# Changing a minibinder against a DUF302 protein

The target is a DUF302 domain-containing protein from Sulfurihydrogenibium.

Target sequence: MKKGYYYVVIKNGNFDKVNDVLKTEIENHKWGVIHTMNVDKTVKSNTPHKTYLLCRADYLTEGLKFNKDVISVLIPCRISIYQDKNNIKILVEDVEASSSNFGVEDKRFKAFLKQVSEEMKSILQKTADHFEKRQNNPSM

Starting binder: SDEEDREFVKSTIEVMENRLEQAKREKASIENVERLRSFLMELIEILLEEFKDNPEIYRELLEFKKKAEKRLKKLIEKAKKNQ

In silico complex, binder last:
């Protein structure tokens, strides 16, 4: 079943350590965190849960040239991280898939959004790689 | 304009080339190379459809597609050796 979002799971992860790596990968990809929503505090949960609101000025500037209305509705990009039992889950919307709901037919704009979506996927995957490679290569 | 078209194509090819070079530098796993393949092929197909009426750009995109497929195959072979 195709979902409108991507996610990674870090098994038996420590939330604070995974969260720190996620923030580093966001910065390494040149995205700024403009706001942090502490979801756990908002819903008064003991289970850690944060949503980061992201901006990268070059992508925002280019996106607004394509379609000011659609970009204004889609921004900011958001990455969520939460503890799911013993695991850590990190998730992000597929902005290209979401743009289909707005009737976007311009192929150049679709290509641009696919690039943004791949940037978000890369952040998640590289965060997970910090933990999976160490777990998956014990004999090395 | 033709200049805008070429700049858009050049910029998009640069993004794809940078991703291929990064996958090589990081010795990407088979799984990560297959994800990169999906991204690249989907993006190239979008570009081919957009520029199907511009023979020079269309030919350039087909040439890049061949180059990318060759580089992806090489990355898969290297990833199999690193397992």
């Amino acid at each position: 079943m195709k979902k409108g979002y991507y996610y990674v799971v870090i098994k038996n992860g420590n939330f604070d350590k995974v969260n720190d790596v996620l923030k580093t990968e966001i910065e390494n990809h040149k995205w700024g965190v403009i706001h942090t929503m502490n979801v756990d505090k908002t819903v008064k949960s003991n289970t850690p849960h944060k949503t980061y609101l992201l901006c990268r000025a070059d992508y925002l500037t280019e996106g607004l040239k394509f379609n000011k209305d659609v970009i204004s509705v889609l921004i900011p990009c958001r990455i969520s991280i939460y503890q799911d039992k013993n695991n850590i889950k990190i998730l992000v919307e597929d902005v290209e898939a979401s743009s289909s709901n707005f009737g976007v037919e311009d192929k150049r704009f679709k290509a641009f959004l696919k690039q943004v979506s791949e940037e978000m996927k890369s952040i998640l995957q590289k965060t997970a790689d910090h933990f999976e490679k160490r777990q998956n290569n014990p004999s090395m | 304009s033709d200049e805008e078209d070429r700049e858009f194509v050049k910029s998009t090819i640069e993004v794809m080339e940078n991703r291929l070079e990064q996958a090589k530098r990081e010795k990407a796993s088979i799984e990560n190379v297959e994800r990169l393949r999906s991204f690249l092929m989907e993006l190239i197909e979008i570009l081919l459809e957009e520029f199907k009426d511009n023979p020079e750009i269309y030919r350039e995109l087909l040439e890049f597609k061949k180059k990318a497929e060759k580089r992806l195959k090489k990355l898969i072979e290297k990833a199999k050796k690193n397992q």

All structures and effects on binding described here are computed predictions, not measurements.

## Variant 1

What does arginine in place of Glu31, in the binder's second helix, do?

The change is predicted to be helpful, and this variant becomes the reference on which further changes are made. Glu31 has no lasting target contact, while arginine grazes target Gln125, which loses its hydrogen bond to binder Arg35. These contacts hardly explain the gain, though the reversed charge may contribute.

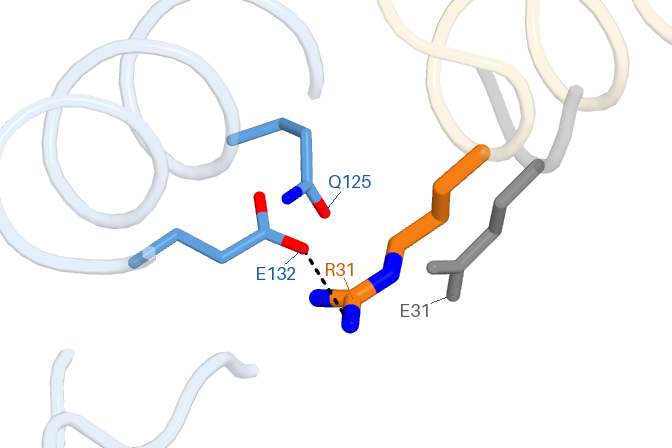
Arginine (orange) in place of binder Glu31 (gray), with target Gln125 and Glu132 (blue). Here and below, any dashes link polar atoms that lie close in one sampled model; the text goes by what most predictions agree on, which may be fewer bonds.

## Variant 2

How does tyrosine in place of Phe39, in the binder's second helix, fare?

It brings a large predicted loss. Phenylalanine lies against target Lys114, Gln115 and Glu118, whereas the variant cannot be placed reliably. Tyrosine adds only a hydroxyl, which suggests little room for extra length or polarity.

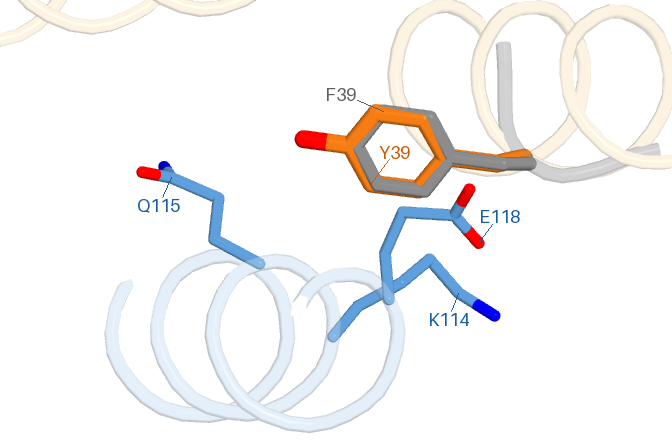
Tyrosine in place of binder Phe39, with target Lys114, Gln115 and Glu118.

## Variant 3

What follows from glutamate in place of Asp5, in the binder's first helix?

This is predicted to be very harmful. Aspartate forms a salt bridge with target Arg108; with glutamate, the binder's position becomes uncertain. The charge is unchanged, so side-chain length probably matters.

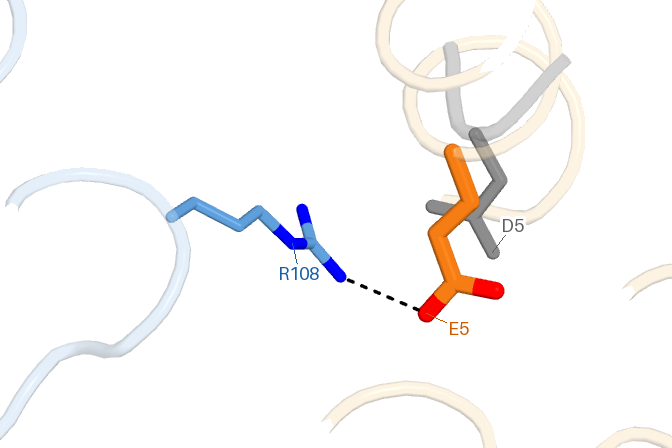
Glutamate in place of binder Asp5, with target Arg108.

## Variant 4

What happens with leucine in place of Thr12, in the binder's first helix?

The predicted loss is large. Threonine only brushes target Gln115, and the leucine variant yields no dependable complex. A light contact need not mean spare room, and the bulkier side chain may crowd the interface.

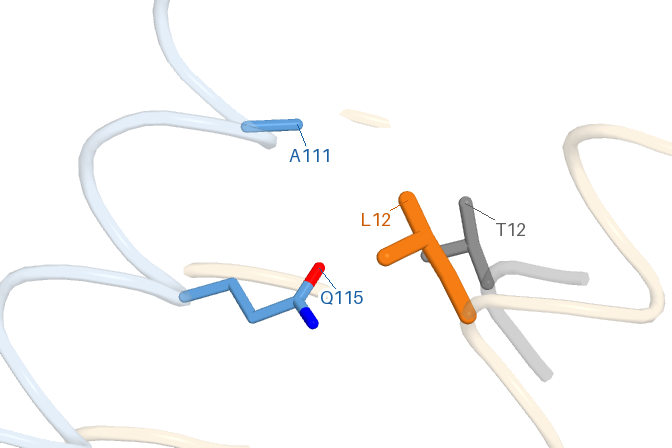
Leucine in place of binder Thr12, with target Ala111 and Gln115.

## Variant 5

What comes of glutamate in place of Leu43 together with asparagine in place of Glu49, both in the binder's second helix?

Together they are predicted to be very harmful. In the reference, Leu43 rests on target Ala111 and Glu49 against target Lys107; the variant has no clear placement. Burying a charge beside alanine could be costly, as could removing an acid near lysine, but neither change is tested alone.

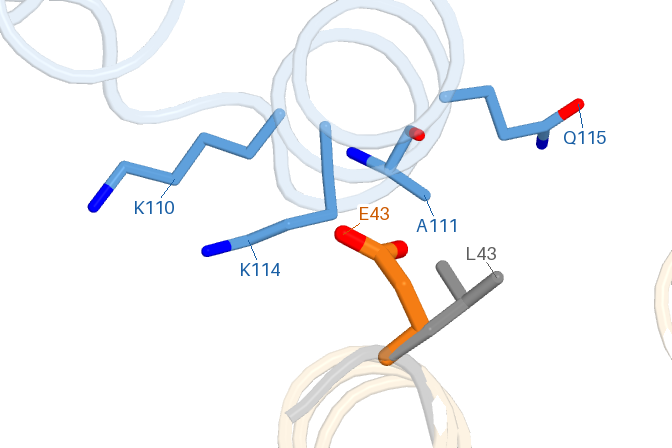
Glutamate in place of binder Leu43, overlaid on the reference pose, with target Lys110, Ala111, Lys114 and Gln115.

## Variant 6

How does the binder respond to glutamate in place of Asp5 plus methionine in place of Phe8, both in its first helix?

A large predicted loss results. The binder sits differently: Met8 touches target Arg108 as phenylalanine does, but Glu5 loses the salt bridge to it and finds no steady partner. Since Glu5 alone is already very harmful, methionine's own effect is unknown.

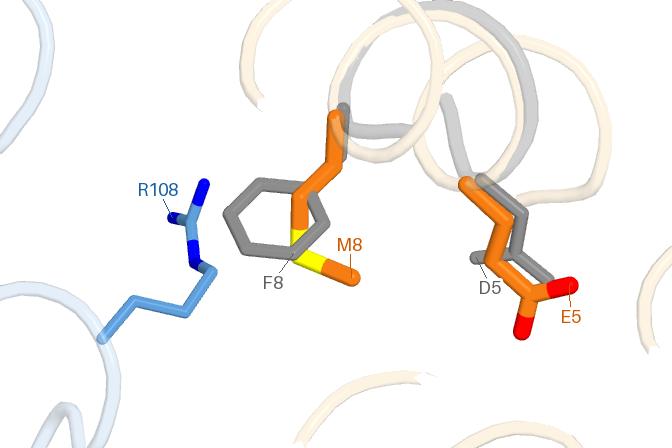
Glutamate and methionine in place of binder Asp5 and Phe8, with target Arg108 and the old binder overlaid on the new pose.

## Variant 7

What is the effect of glutamate in place of Arg19, in the binder's first helix?

The change is predicted to be very harmful. Arginine lies along target Glu118 and forms a salt bridge with it, while the variant finds no convincing fit. Repulsion from target Glu118 and Glu119 is a likely cause.

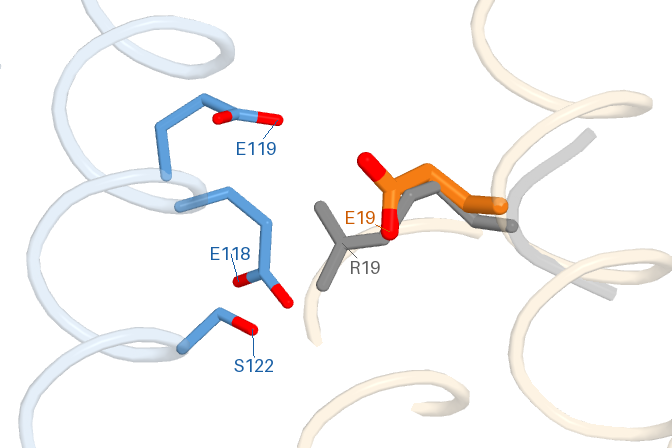
Glutamate in place of binder Arg19, with target Glu118, Glu119 and Ser122.

## Variant 8

What is the effect of lysine in place of the binder's Arg19?

It gives a large predicted gain and becomes the reference, retaining Arg31. Lysine still lies against target Glu118, but the salt bridge moves to target Glu119. Taken with the glutamate result, this suggests that the acidic patch favors a positive charge and that lysine's reach suits it better than arginine's.

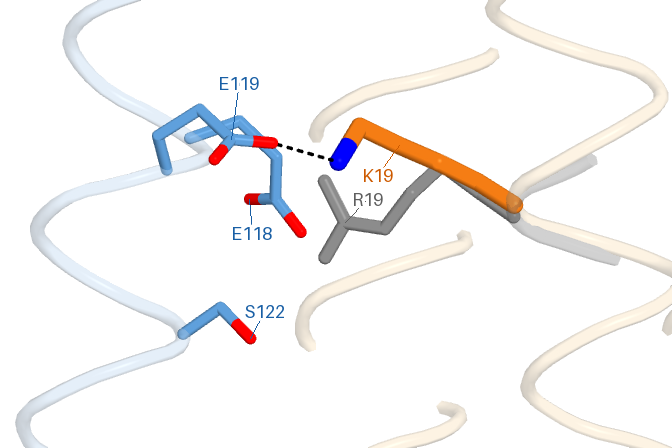
Lysine in place of binder Arg19, with target Glu118, Glu119 and Ser122.

## Variant 9

How does isoleucine in place of Arg35, in the binder's second helix, compare?

It is predicted to be very harmful. In the current reference, Arg35 forms a salt bridge with target Glu118 and touches target Lys121 and Ser122. Isoleucine meets target Gln125 instead, the binder shifts, and its Lys19 no longer rests on Glu118. The long, charged arginine seems to help hold the binder in register.

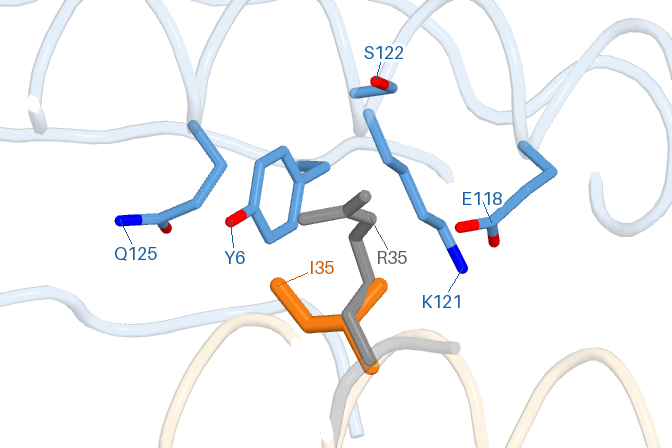
Isoleucine in place of binder Arg35, with target Tyr6, Glu118, Lys121, Ser122 and Gln125.

## Variant 10

What does valine in place of Phe8, in the binder's first helix, do?

The outcome is a large predicted loss. The phenylalanine ring leans on target Arg108, and with valine no trustworthy arrangement emerges. Valine is probably too short to supply that surface, and its branching also suits helices less well.

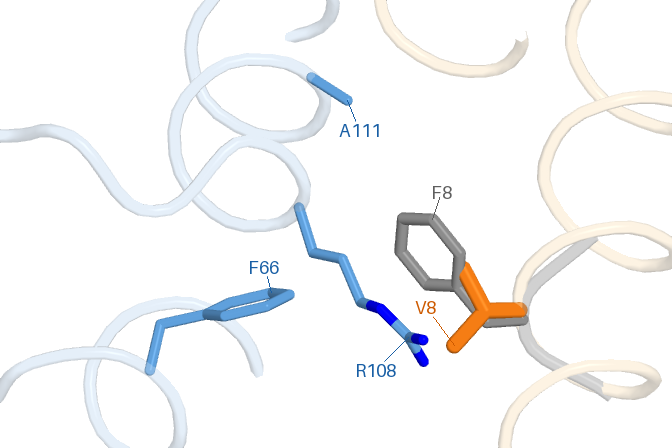
Valine in place of binder Phe8, overlaid on the reference pose, with target Phe66, Arg108 and Ala111.

## Variant 11

What happens with asparagine in place of Phe39 and tyrosine in place of Ile46, both in the binder's second helix?

The pair is predicted to be very harmful. Phe39 covers target Lys114, Gln115 and Glu118, and Ile46 meets target Lys107 and Ala111; the variant's position is unresolved. Asparagine may offer too little nonpolar surface and tyrosine too much bulk, but their effects cannot be separated.

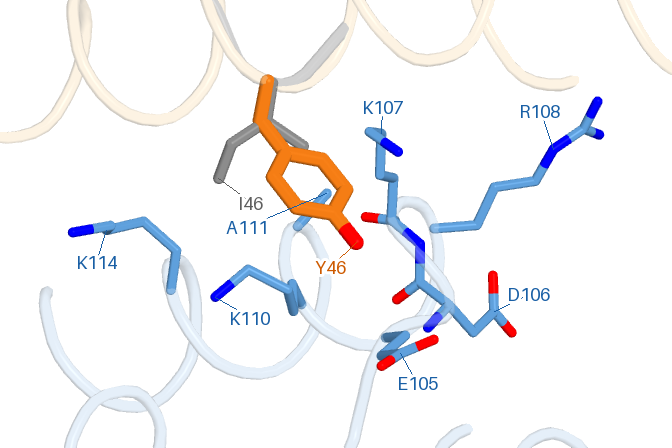
Tyrosine in place of binder Ile46, overlaid on the reference pose, with target residues including Lys107, Ala111 and Lys114.

## Variant 12

What follows from aspartate in place of Glu50, in the binder's second helix?

There is a large predicted loss. Glutamate runs alongside target Lys107 and Arg108, forming a salt bridge with the latter, whereas aspartate leaves the complex in doubt. Being one carbon shorter, it may not reach.

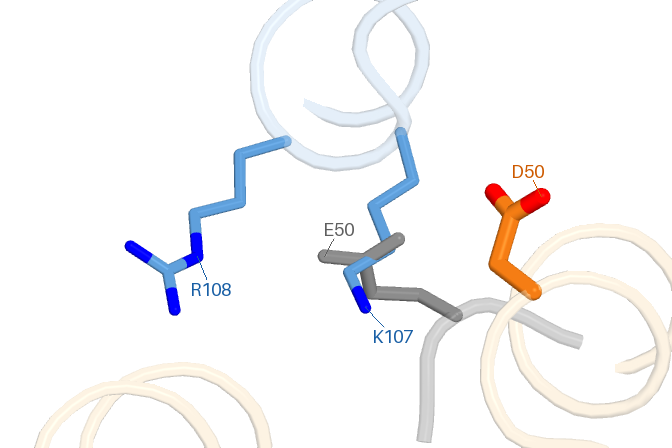
Aspartate in place of binder Glu50, with target Lys107 and Arg108.

## Variant 13

How does aspartate in place of the binder's Phe39 fare?

This is predicted to be very harmful. Without the ring against target Lys114, Gln115 and Glu118, the binder has no reliable placement. Every replacement tried here is more polar, suggesting that the carbon stems of these target residues prefer a nonpolar partner.

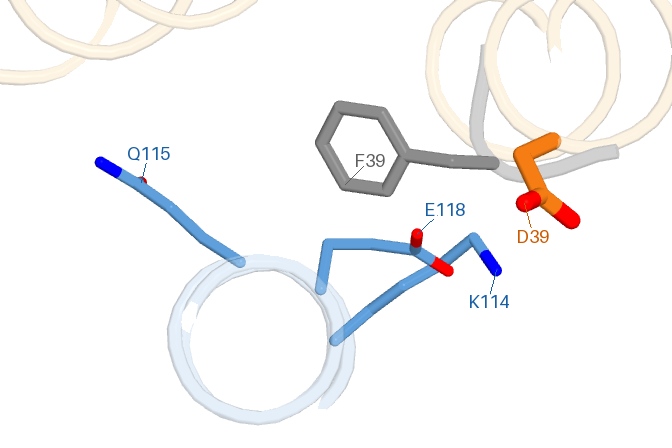
Aspartate in place of binder Phe39, with target Lys114, Gln115 and Glu118.

## Variant 14

What comes of leucine in place of Glu26, in the binder's first helix?

Leucine causes a large predicted loss. Glutamate forms a salt bridge with target Lys126, which leucine cannot do, and the variant's fit is uncertain. That charge pair may anchor this end of the helix.

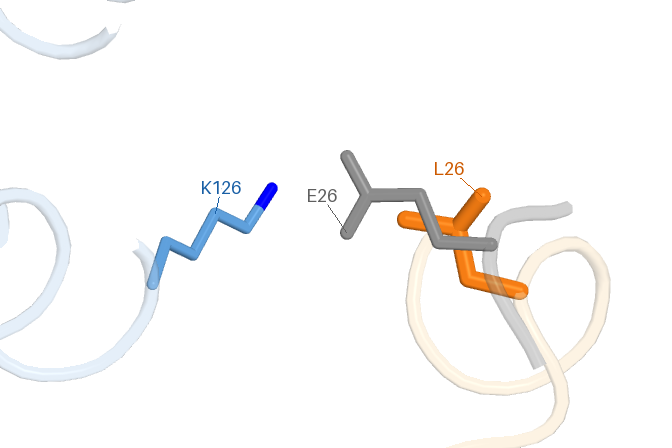
Leucine in place of binder Glu26, with target Lys126.

## Variant 15

What does asparagine in place of the binder's Asp5 do?

It is predicted to be very harmful. The salt bridge to target Arg108 becomes a hydrogen bond, and a new contact between binder Leu43 and target Lys114 does not compensate. Asparagine keeps the size and glutamate keeps the charge, so this position appears to need both.

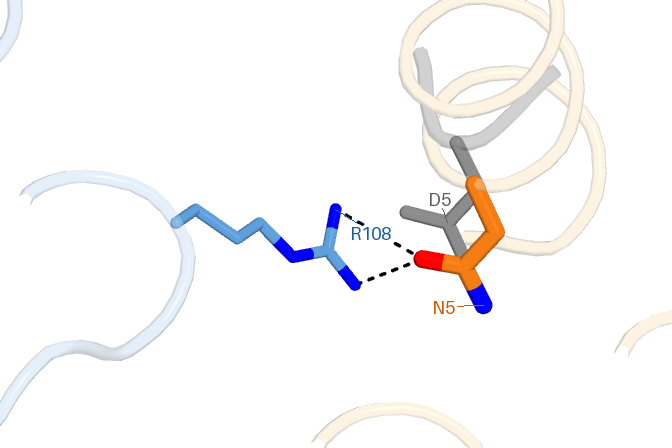
Asparagine in place of binder Asp5, with target Arg108.

## Variant 16

What happens with tyrosine in place of Asn32, in the binder's second helix, and glutamate in place of Lys73, in its third?

The pair brings a predicted gain, and both changes are kept. Asn32 hydrogen-bonds to target Asp129; tyrosine instead hydrogen-bonds to target Ser122 and spreads over Ser122, Gln125 and Lys126. Binder Arg35 trades its contact with target Ser122 for target Tyr6, while binder Glu42 and Ile46 settle against target Lys114. Position 73 has no lasting target contact either way. Tyrosine's broader surface is a plausible explanation, but no variant isolates it.

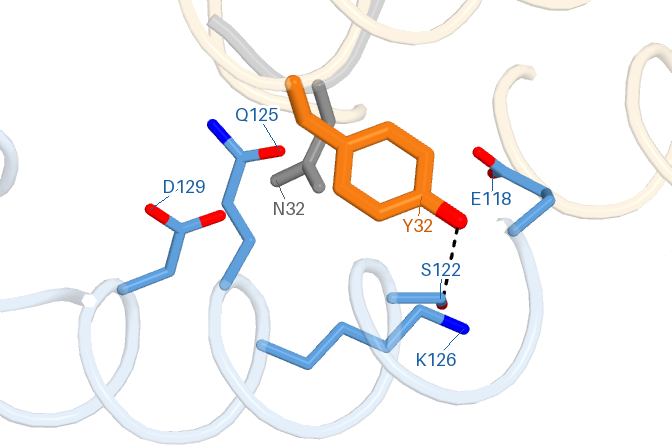
Tyrosine in place of binder Asn32, with target Glu118, Ser122, Gln125, Lys126 and Asp129.

## What the predictions favor

Variant 16 is the best design overall. It carries Lys19, Arg31, Tyr32 and Glu73, with a confidently modelled interface and a large predicted gain over the start.

Final binder: SDEEDREFVKSTIEVMENKLEQAKREKASIRYVERLRSFLMELIEILLEEFKDNPEIYRELLEFKKKAEKRLEKLIEKAKKNQ

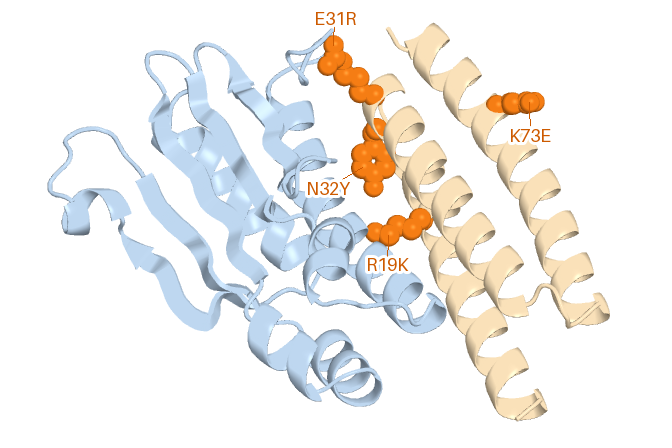
The final complex, with the target pale blue, the binder pale orange and side chains that differ from the start as orange spheres.

The predictions favor a nonpolar center, with binder Val15, Phe39, Leu43 and Ile46 against the target's helical surface around Ala111, Lys114 and Gln115. The evidence is strongest for phenylalanine at 39; Val15 is untested, and the other two are changed only in pairs.

Around this center, they favor complementary charges of particular lengths. Target Arg108 is best served by binder Asp5 and Glu50, with the Phe8 ring alongside. Target Glu118 and Glu119 pair with binder Arg35 and Lys19, and target Lys126 with binder Glu26. Binder Arg31 is also favored, as is Tyr32 in combination with Glu73.

On the binder, the predictions argue against polar groups at 39, leucine at 12, valine at 8, and neutralizing or reversing the tested salt bridges. Even swaps that keep the charge deserve individual testing, since they give large predicted losses at 5 and 50 but a large predicted gain at 19.